# Side-chain replacements in a nanobody against a bacterial relaxase-domain protein

A surface that mixes carboxylates, exposed backbone and nonpolar side chains poses a problem of compensation: a binder must cover the nonpolar parts while making up for the water it strips from the polar ones. The target, a bacterial relaxase/mobilisation nuclease domain-containing protein, presented such a site across its helices, a short strand and several loops. All structures and changes in binding were computed, and none was confirmed by measurement.

Target sequence: MDKDYDILKVIWHADGGDEYSTNATKYPSNEDCVGLRGYGVDADDPATAKMQFDSLSKYHGNEGKNEFIQFMISPLKETAPDAETAMEIADQVLDPLKDEYLILIGAHKKEHQKSDYHTHGYVGTTNLETGKMLHPTNKLNYAMAQRMADTIQKPVELVIERKNKSPEPDSSQNGGNNTEKKKDFTRIFYPHKNTND

Starting nanobody (VHH) sequence: QVKLQQSGGGLVQPGGSLRLSCAASESIAGIKVVGWYRQAPGNQRELVATILRSGAVIYADSVKGRFTISRDNAKNTVYLQMNNLEPGDTAVYYCNLATGRRYRGGNNYWGQGTQVTVSS

Residues were numbered sequentially along each chain, without an antibody numbering scheme. Each mutant was made from the running best, initially the starting nanobody, and compared with it.

## CDR3 near target Gly40 and Asp95

Changing binder arginine 53 to serine and arginine 101 to glutamate gave predicted binding about equivalent to the running best. In CDR2, Arg53 had only grazed target Glu129, and serine found no lasting partner. In CDR3, Arg101 had formed a salt bridge with target Asp95 and rested against Asp99, whereas glutamate merely brushed target Tyr39. Neither replacement was kept.

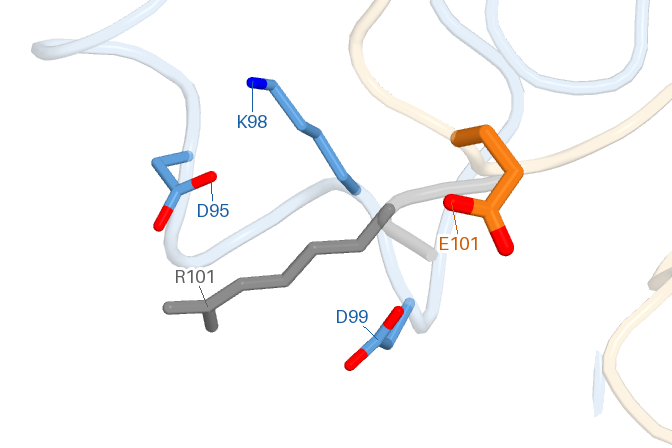
Binder arginine 101 to glutamate near target Asp95, Lys98 and Asp99, with the old side chain gray, the new one orange and target residues blue. Here and below, any dashes link polar atoms that lie close in one sampled model; the description keeps to bonds found in a majority of the models.

Binder arginine 101 to glutamate alone left the predicted hold on the target much as it was. The same salt bridge disappeared, suggesting that this ion pair contributed little net benefit in the starting design. Arginine was retained.

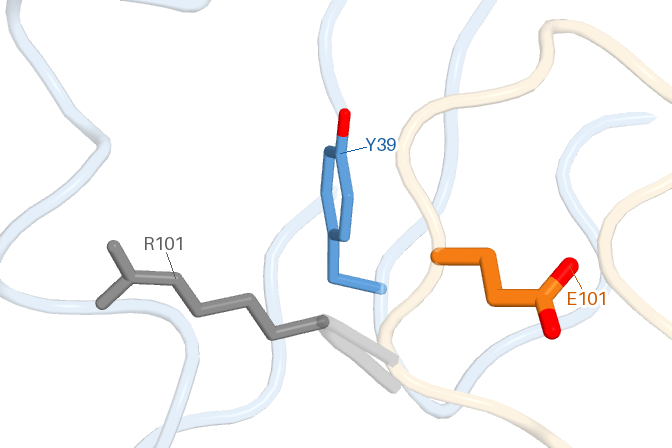
Binder arginine 101 to glutamate near target Tyr39, with the old binder superimposed on the new pose.

Following replacement of binder threonine 99 with tyrosine, the mutant was expected to bind about as tightly as the running best. This CDR3 threonine had shared a main-chain hydrogen bond with target Gly40, while tyrosine only skimmed Tyr39 and Gly40. The contacts did not explain why the loss was tolerated, and threonine stayed.

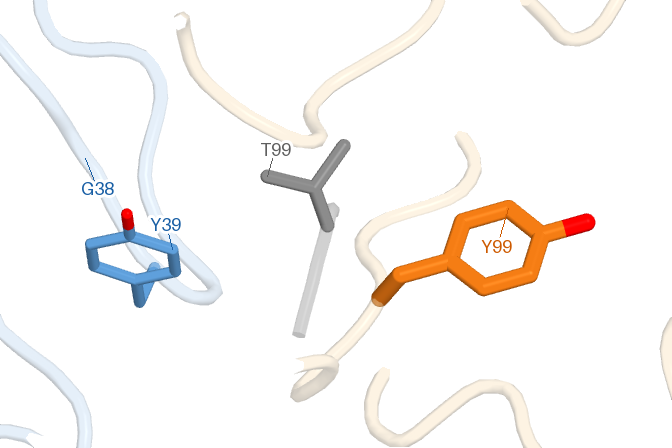
Binder threonine 99 to tyrosine beside target Gly38 and Tyr39.

## The binder loops near target Leu128, Glu129 and Tyr39

With binder valine 33 to isoleucine and alanine 56 to lysine, predicted binding was stronger than for the running best. Isoleucine in CDR1 lay against target Leu128, as valine had. In CDR2, alanine's contact with target Tyr59 gave way to a hydrogen bond from lysine to the backbone of target Glu129, and binder Ser54 also gained a bond to that glutamate. Added nonpolar bulk or the new polar contacts could have helped, but neither replacement was isolated. Both were carried forward.

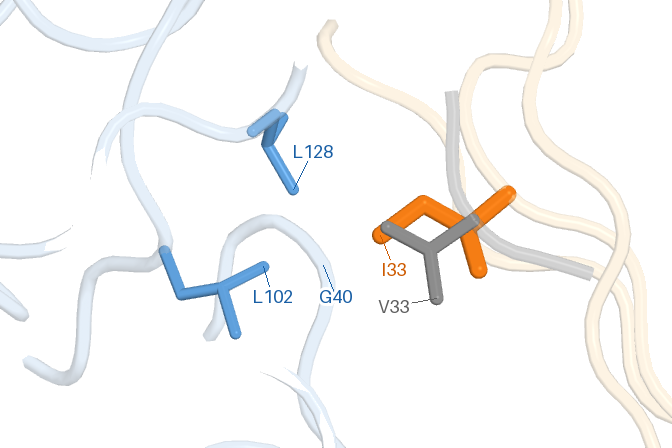
Binder valine 33 to isoleucine among target Gly40, Leu102 and Leu128.

Binder leucine 52 to tyrosine left the modelled grip essentially unchanged. This CDR2 position exchanged contact with target Glu129 for packing against Leu56 and Leu128, while binder Ser54 lost its hydrogen bond. The nonpolar gain may have offset the polar loss, and tyrosine was not adopted.

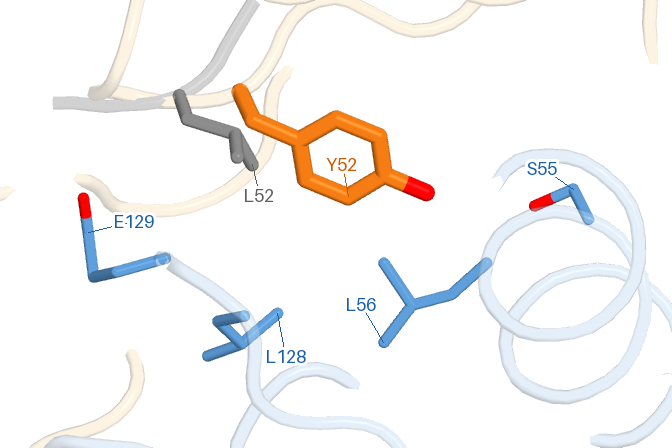
Binder leucine 52 to tyrosine with target Ser55, Leu56, Leu128 and Glu129.

After binder serine 54 to leucine and arginine 101 to glycine, the mutant was predicted to bind less tightly. Leucine touched target Glu129 but lacked the hydroxyl that had bonded to it. Arg101, by then only brushing target Tyr39, became a glycine faintly touching target Lys98 and Asp99. The missing hydrogen bond or a more flexible CDR3 could have been responsible, and the pair was discarded.

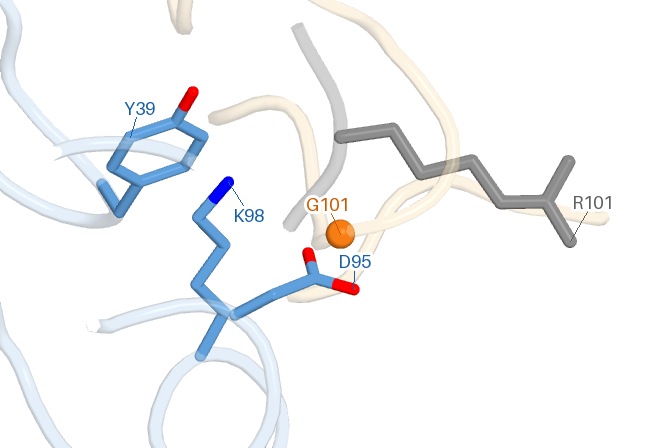
Binder arginine 101 to glycine near target Tyr39, Asp95 and Lys98.

Binder arginine 101 to lysine was roughly equivalent to the running best in computed affinity. Both side chains made only marginal contact with target Tyr39. Neighbouring binder Arg102 lost its packing against target Arg37 and Tyr39 but also escaped the positive charge of Arg37, effects that may have cancelled. The running best was unchanged.

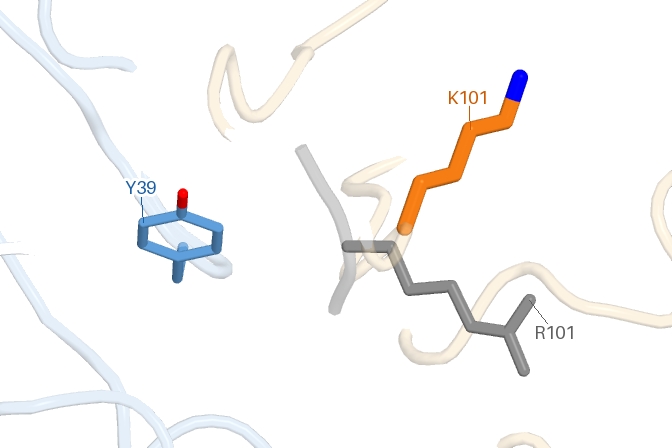
Binder arginine 101 to lysine beside target Tyr39.

## CDR1 and CDR3 around target Lys98 and Asp99

Binder lysine 32 to leucine made the predicted hold far tighter. The CDR1 lysine had donated a hydrogen bond to the backbone of target Lys98, whereas leucine settled against target Asp99 and Leu128. A branched hydrocarbon probably suited the surface of Leu128 and avoided the cost of partly burying a charge. This mutant became the running best.

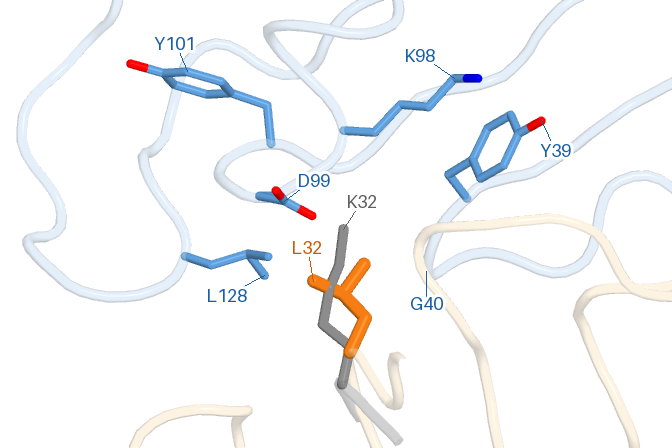
Binder lysine 32 to leucine among target Tyr39, Gly40, Lys98, Asp99, Tyr101 and Leu128.

Following binder leucine 32 to asparagine and arginine 102 to leucine, the nanobody was expected to bind far less tightly. Asparagine, similar to leucine in size but polar, lost target Leu128 and scarcely reached Lys98 and Asp99. In CDR3, Leu102 kept only a trace of contact with target Tyr39, where arginine had lain against both Arg37 and Tyr39. Lost nonpolar packing at position 32 was a plausible cause, although the effects were not separated. Both replacements were dropped.

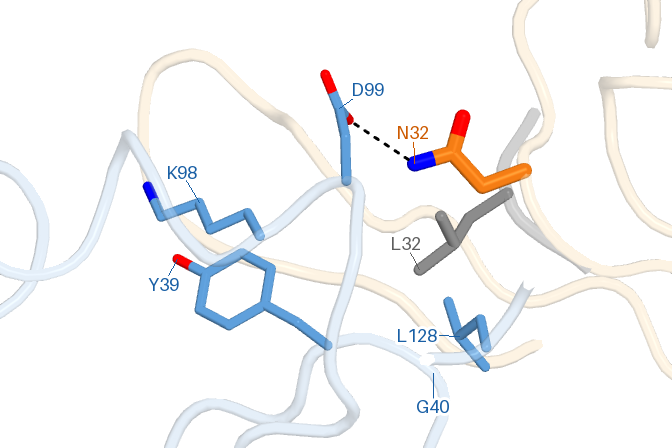
Binder leucine 32 to asparagine among target Tyr39, Gly40, Lys98, Asp99 and Leu128.

For binder arginine 102 to glutamine, predicted binding was comparable to the running best. Glutamine made no persistent target contact, giving up arginine's packing along with its proximity to a like charge. Arg102 was retained but appeared dispensable, which pointed tentatively to position 32 in the preceding mutant.

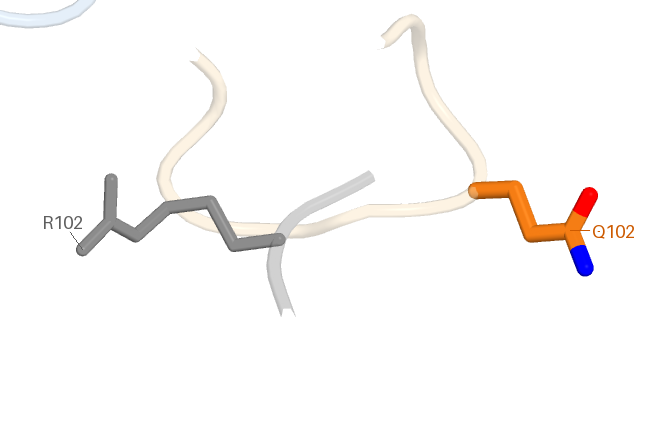
Binder arginine 102 to glutamine, with the old binder superimposed on the new pose and no target residue near enough to draw.

Binder leucine 32 to phenylalanine with isoleucine 33 to glutamine left the modelled hold far looser. The aromatic ring lay against target Lys98 and Asp99 without preserving leucine's contact with Leu128. Glutamine, like isoleucine in the running best, only lightly touched target Gly40, Leu102 and Leu128. A poorly fitting ring, an amide in nonpolar surroundings, or both could have caused the decline, and neither was kept.

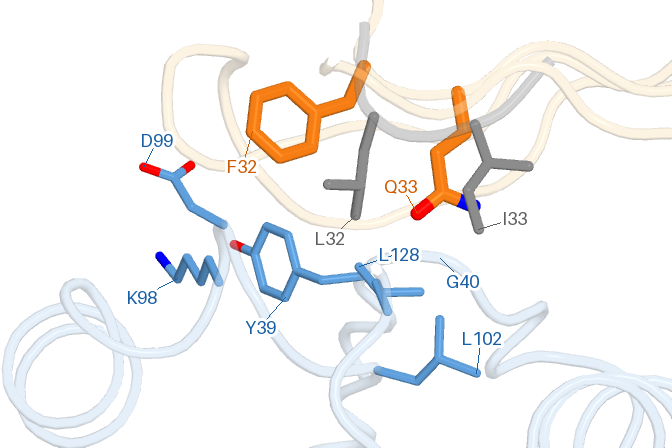
Binder leucine 32 to phenylalanine and isoleucine 33 to glutamine with target Tyr39, Gly40, Lys98, Asp99, Leu102 and Leu128.

After binder isoleucine 33 to valine and glycine 100 to tryptophan, the mutant was predicted to bind much less tightly. Valine lost the faint contact with target Leu128. Gly100 in CDR3 had grazed target Tyr39 and Lys98, but tryptophan found no stable partner, and the nanobody shifted on the target. Because valine had been accommodated in the starting design, the loop may have needed glycine's small size or flexibility, although this was not tested alone. The pair was rejected.

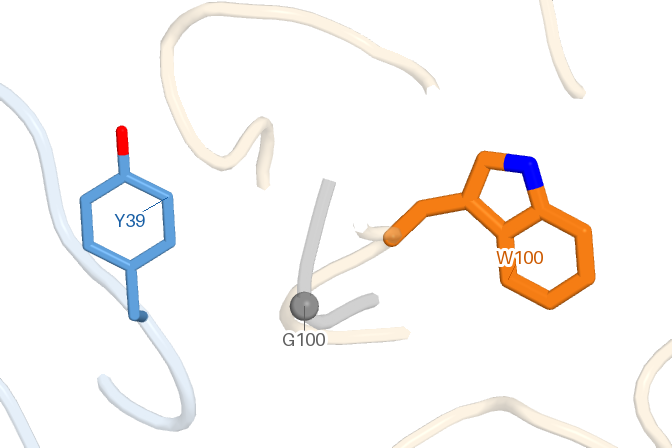
Binder glycine 100 to tryptophan near target Tyr39.

## Target Glu129 and the helices of the site

Binder leucine 52 to threonine gave stronger predicted binding than the running best. Leucine had simply rested against target Glu129, while threonine kept that contact and added a hydrogen bond. A small hydroxyl-bearing residue probably suited the glutamate better. Binder Ile33 and Ile58 also gained packing against target Leu128 and Leu56, respectively, although binder Lys56 lost its bond to the target backbone. Threonine was carried forward.

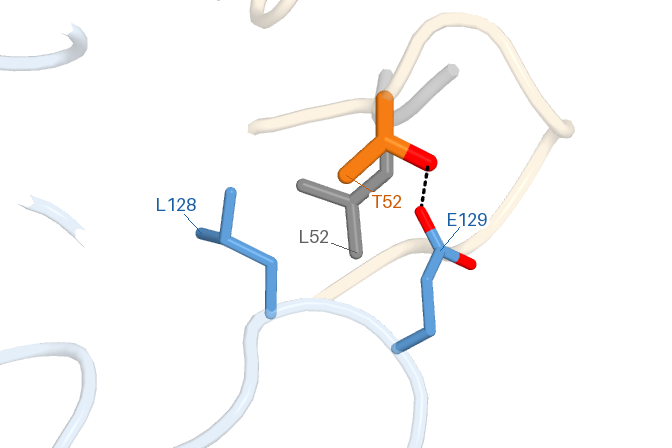
Binder leucine 52 to threonine beside target Leu128 and Glu129.

Binder lysine 56 to asparagine left the computed hold about where it was. Both residues lay against target Glu129, and asparagine added a hydrogen bond to the backbone of target Leu128. A positive charge therefore seemed unnecessary here, though lysine remained in the running best.

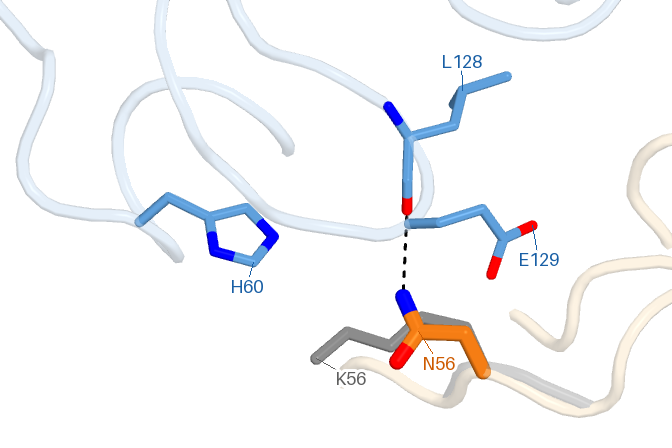
Binder lysine 56 to asparagine near target His60, Leu128 and Glu129.

Following binder arginine 104 to aspartate, the nanobody was expected to bind less tightly. The CDR3 arginine had formed a salt bridge with target Glu88, whereas aspartate made no sustained contact. Backbone hydrogen bonds from binder Thr99, Arg101 and Gly105 also vanished, suggesting that the charge reversal had unsettled the wider loop. Arginine was retained.

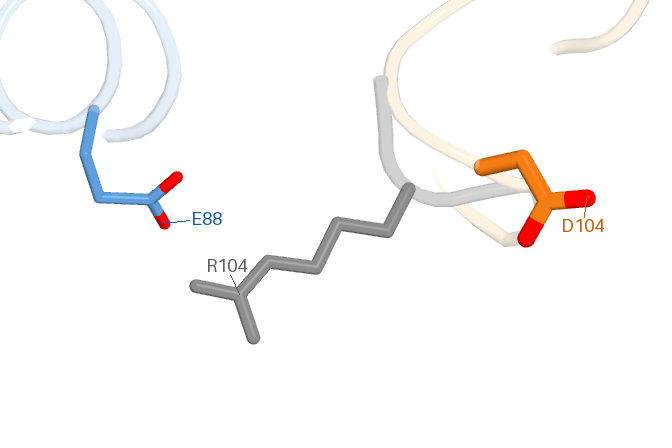
Binder arginine 104 to aspartate with target Glu88.

With binder isoleucine 58 to phenylalanine and arginine 104 to lysine, predicted binding was weaker than for the running best. Lysine preserved the salt bridge to target Glu88. Phenylalanine in CDR2 kept contact with target Tyr59 but traded Leu56 for Ser55, while binder framework residues Tyr37 and Leu47 lost packing against target Gln52 and Ser55. The larger ring may have disturbed the fit along this helix, but a cost from lysine could not be excluded. Neither replacement was adopted.

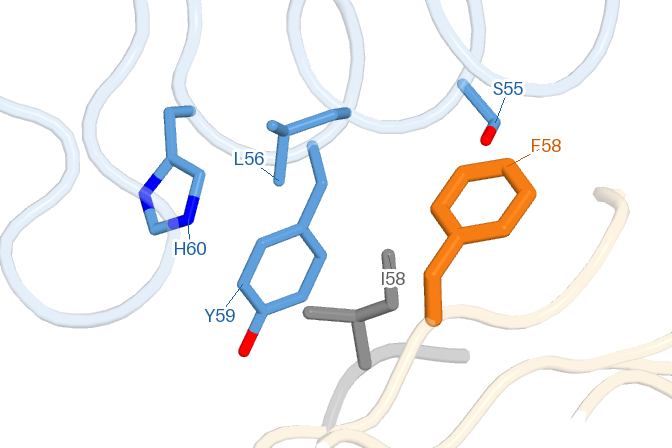
Binder isoleucine 58 to phenylalanine among target Ser55, Leu56, Tyr59 and His60.

## The interface as a whole

The best design overall combined lysine 32 to leucine, valine 33 to isoleucine, leucine 52 to threonine and alanine 56 to lysine. It was predicted to bind far more strongly than the starting nanobody, and its interface was modelled with confidence.

Final sequence: QVKLQQSGGGLVQPGGSLRLSCAASESIAGILIVGWYRQAPGNQRELVATITRSGKVIYADSVKGRFTISRDNAKNTVYLQMNNLEPGDTAVYYCNLATGRRYRGGNNYWGQGTQVTVSS

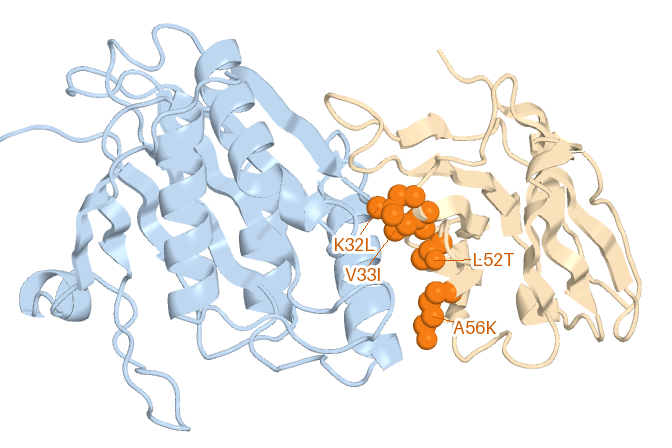
The final complex, with the target pale blue, the binder pale orange and side chains differing from the start as orange spheres.

The predictions favored aliphatic side chains against target Leu128, most clearly leucine at binder position 32, accompanied by isoleucine at 33. Around target Glu129 they favored small hydrogen-bond donors, namely binder Thr52 and, less certainly, Ser54, while position 56 accepted lysine or asparagine. In CDR3 they favored arginine at 104 opposite target Glu88 and probably glycine at 100, whereas positions 99, 101 and 102 tolerated the single replacements tried. Binder Ile58 and the unvaried framework residues Tyr37, Leu47 and Trp110 covered the target's helical surface from Thr48 to Tyr59.

The predictions disfavored aspartate at binder position 104. On the evidence of paired replacements only, they also argued against asparagine or phenylalanine at 32, glutamine at 33, leucine at 54, glycine at 101, and bulky aromatic residues at 58 or 100.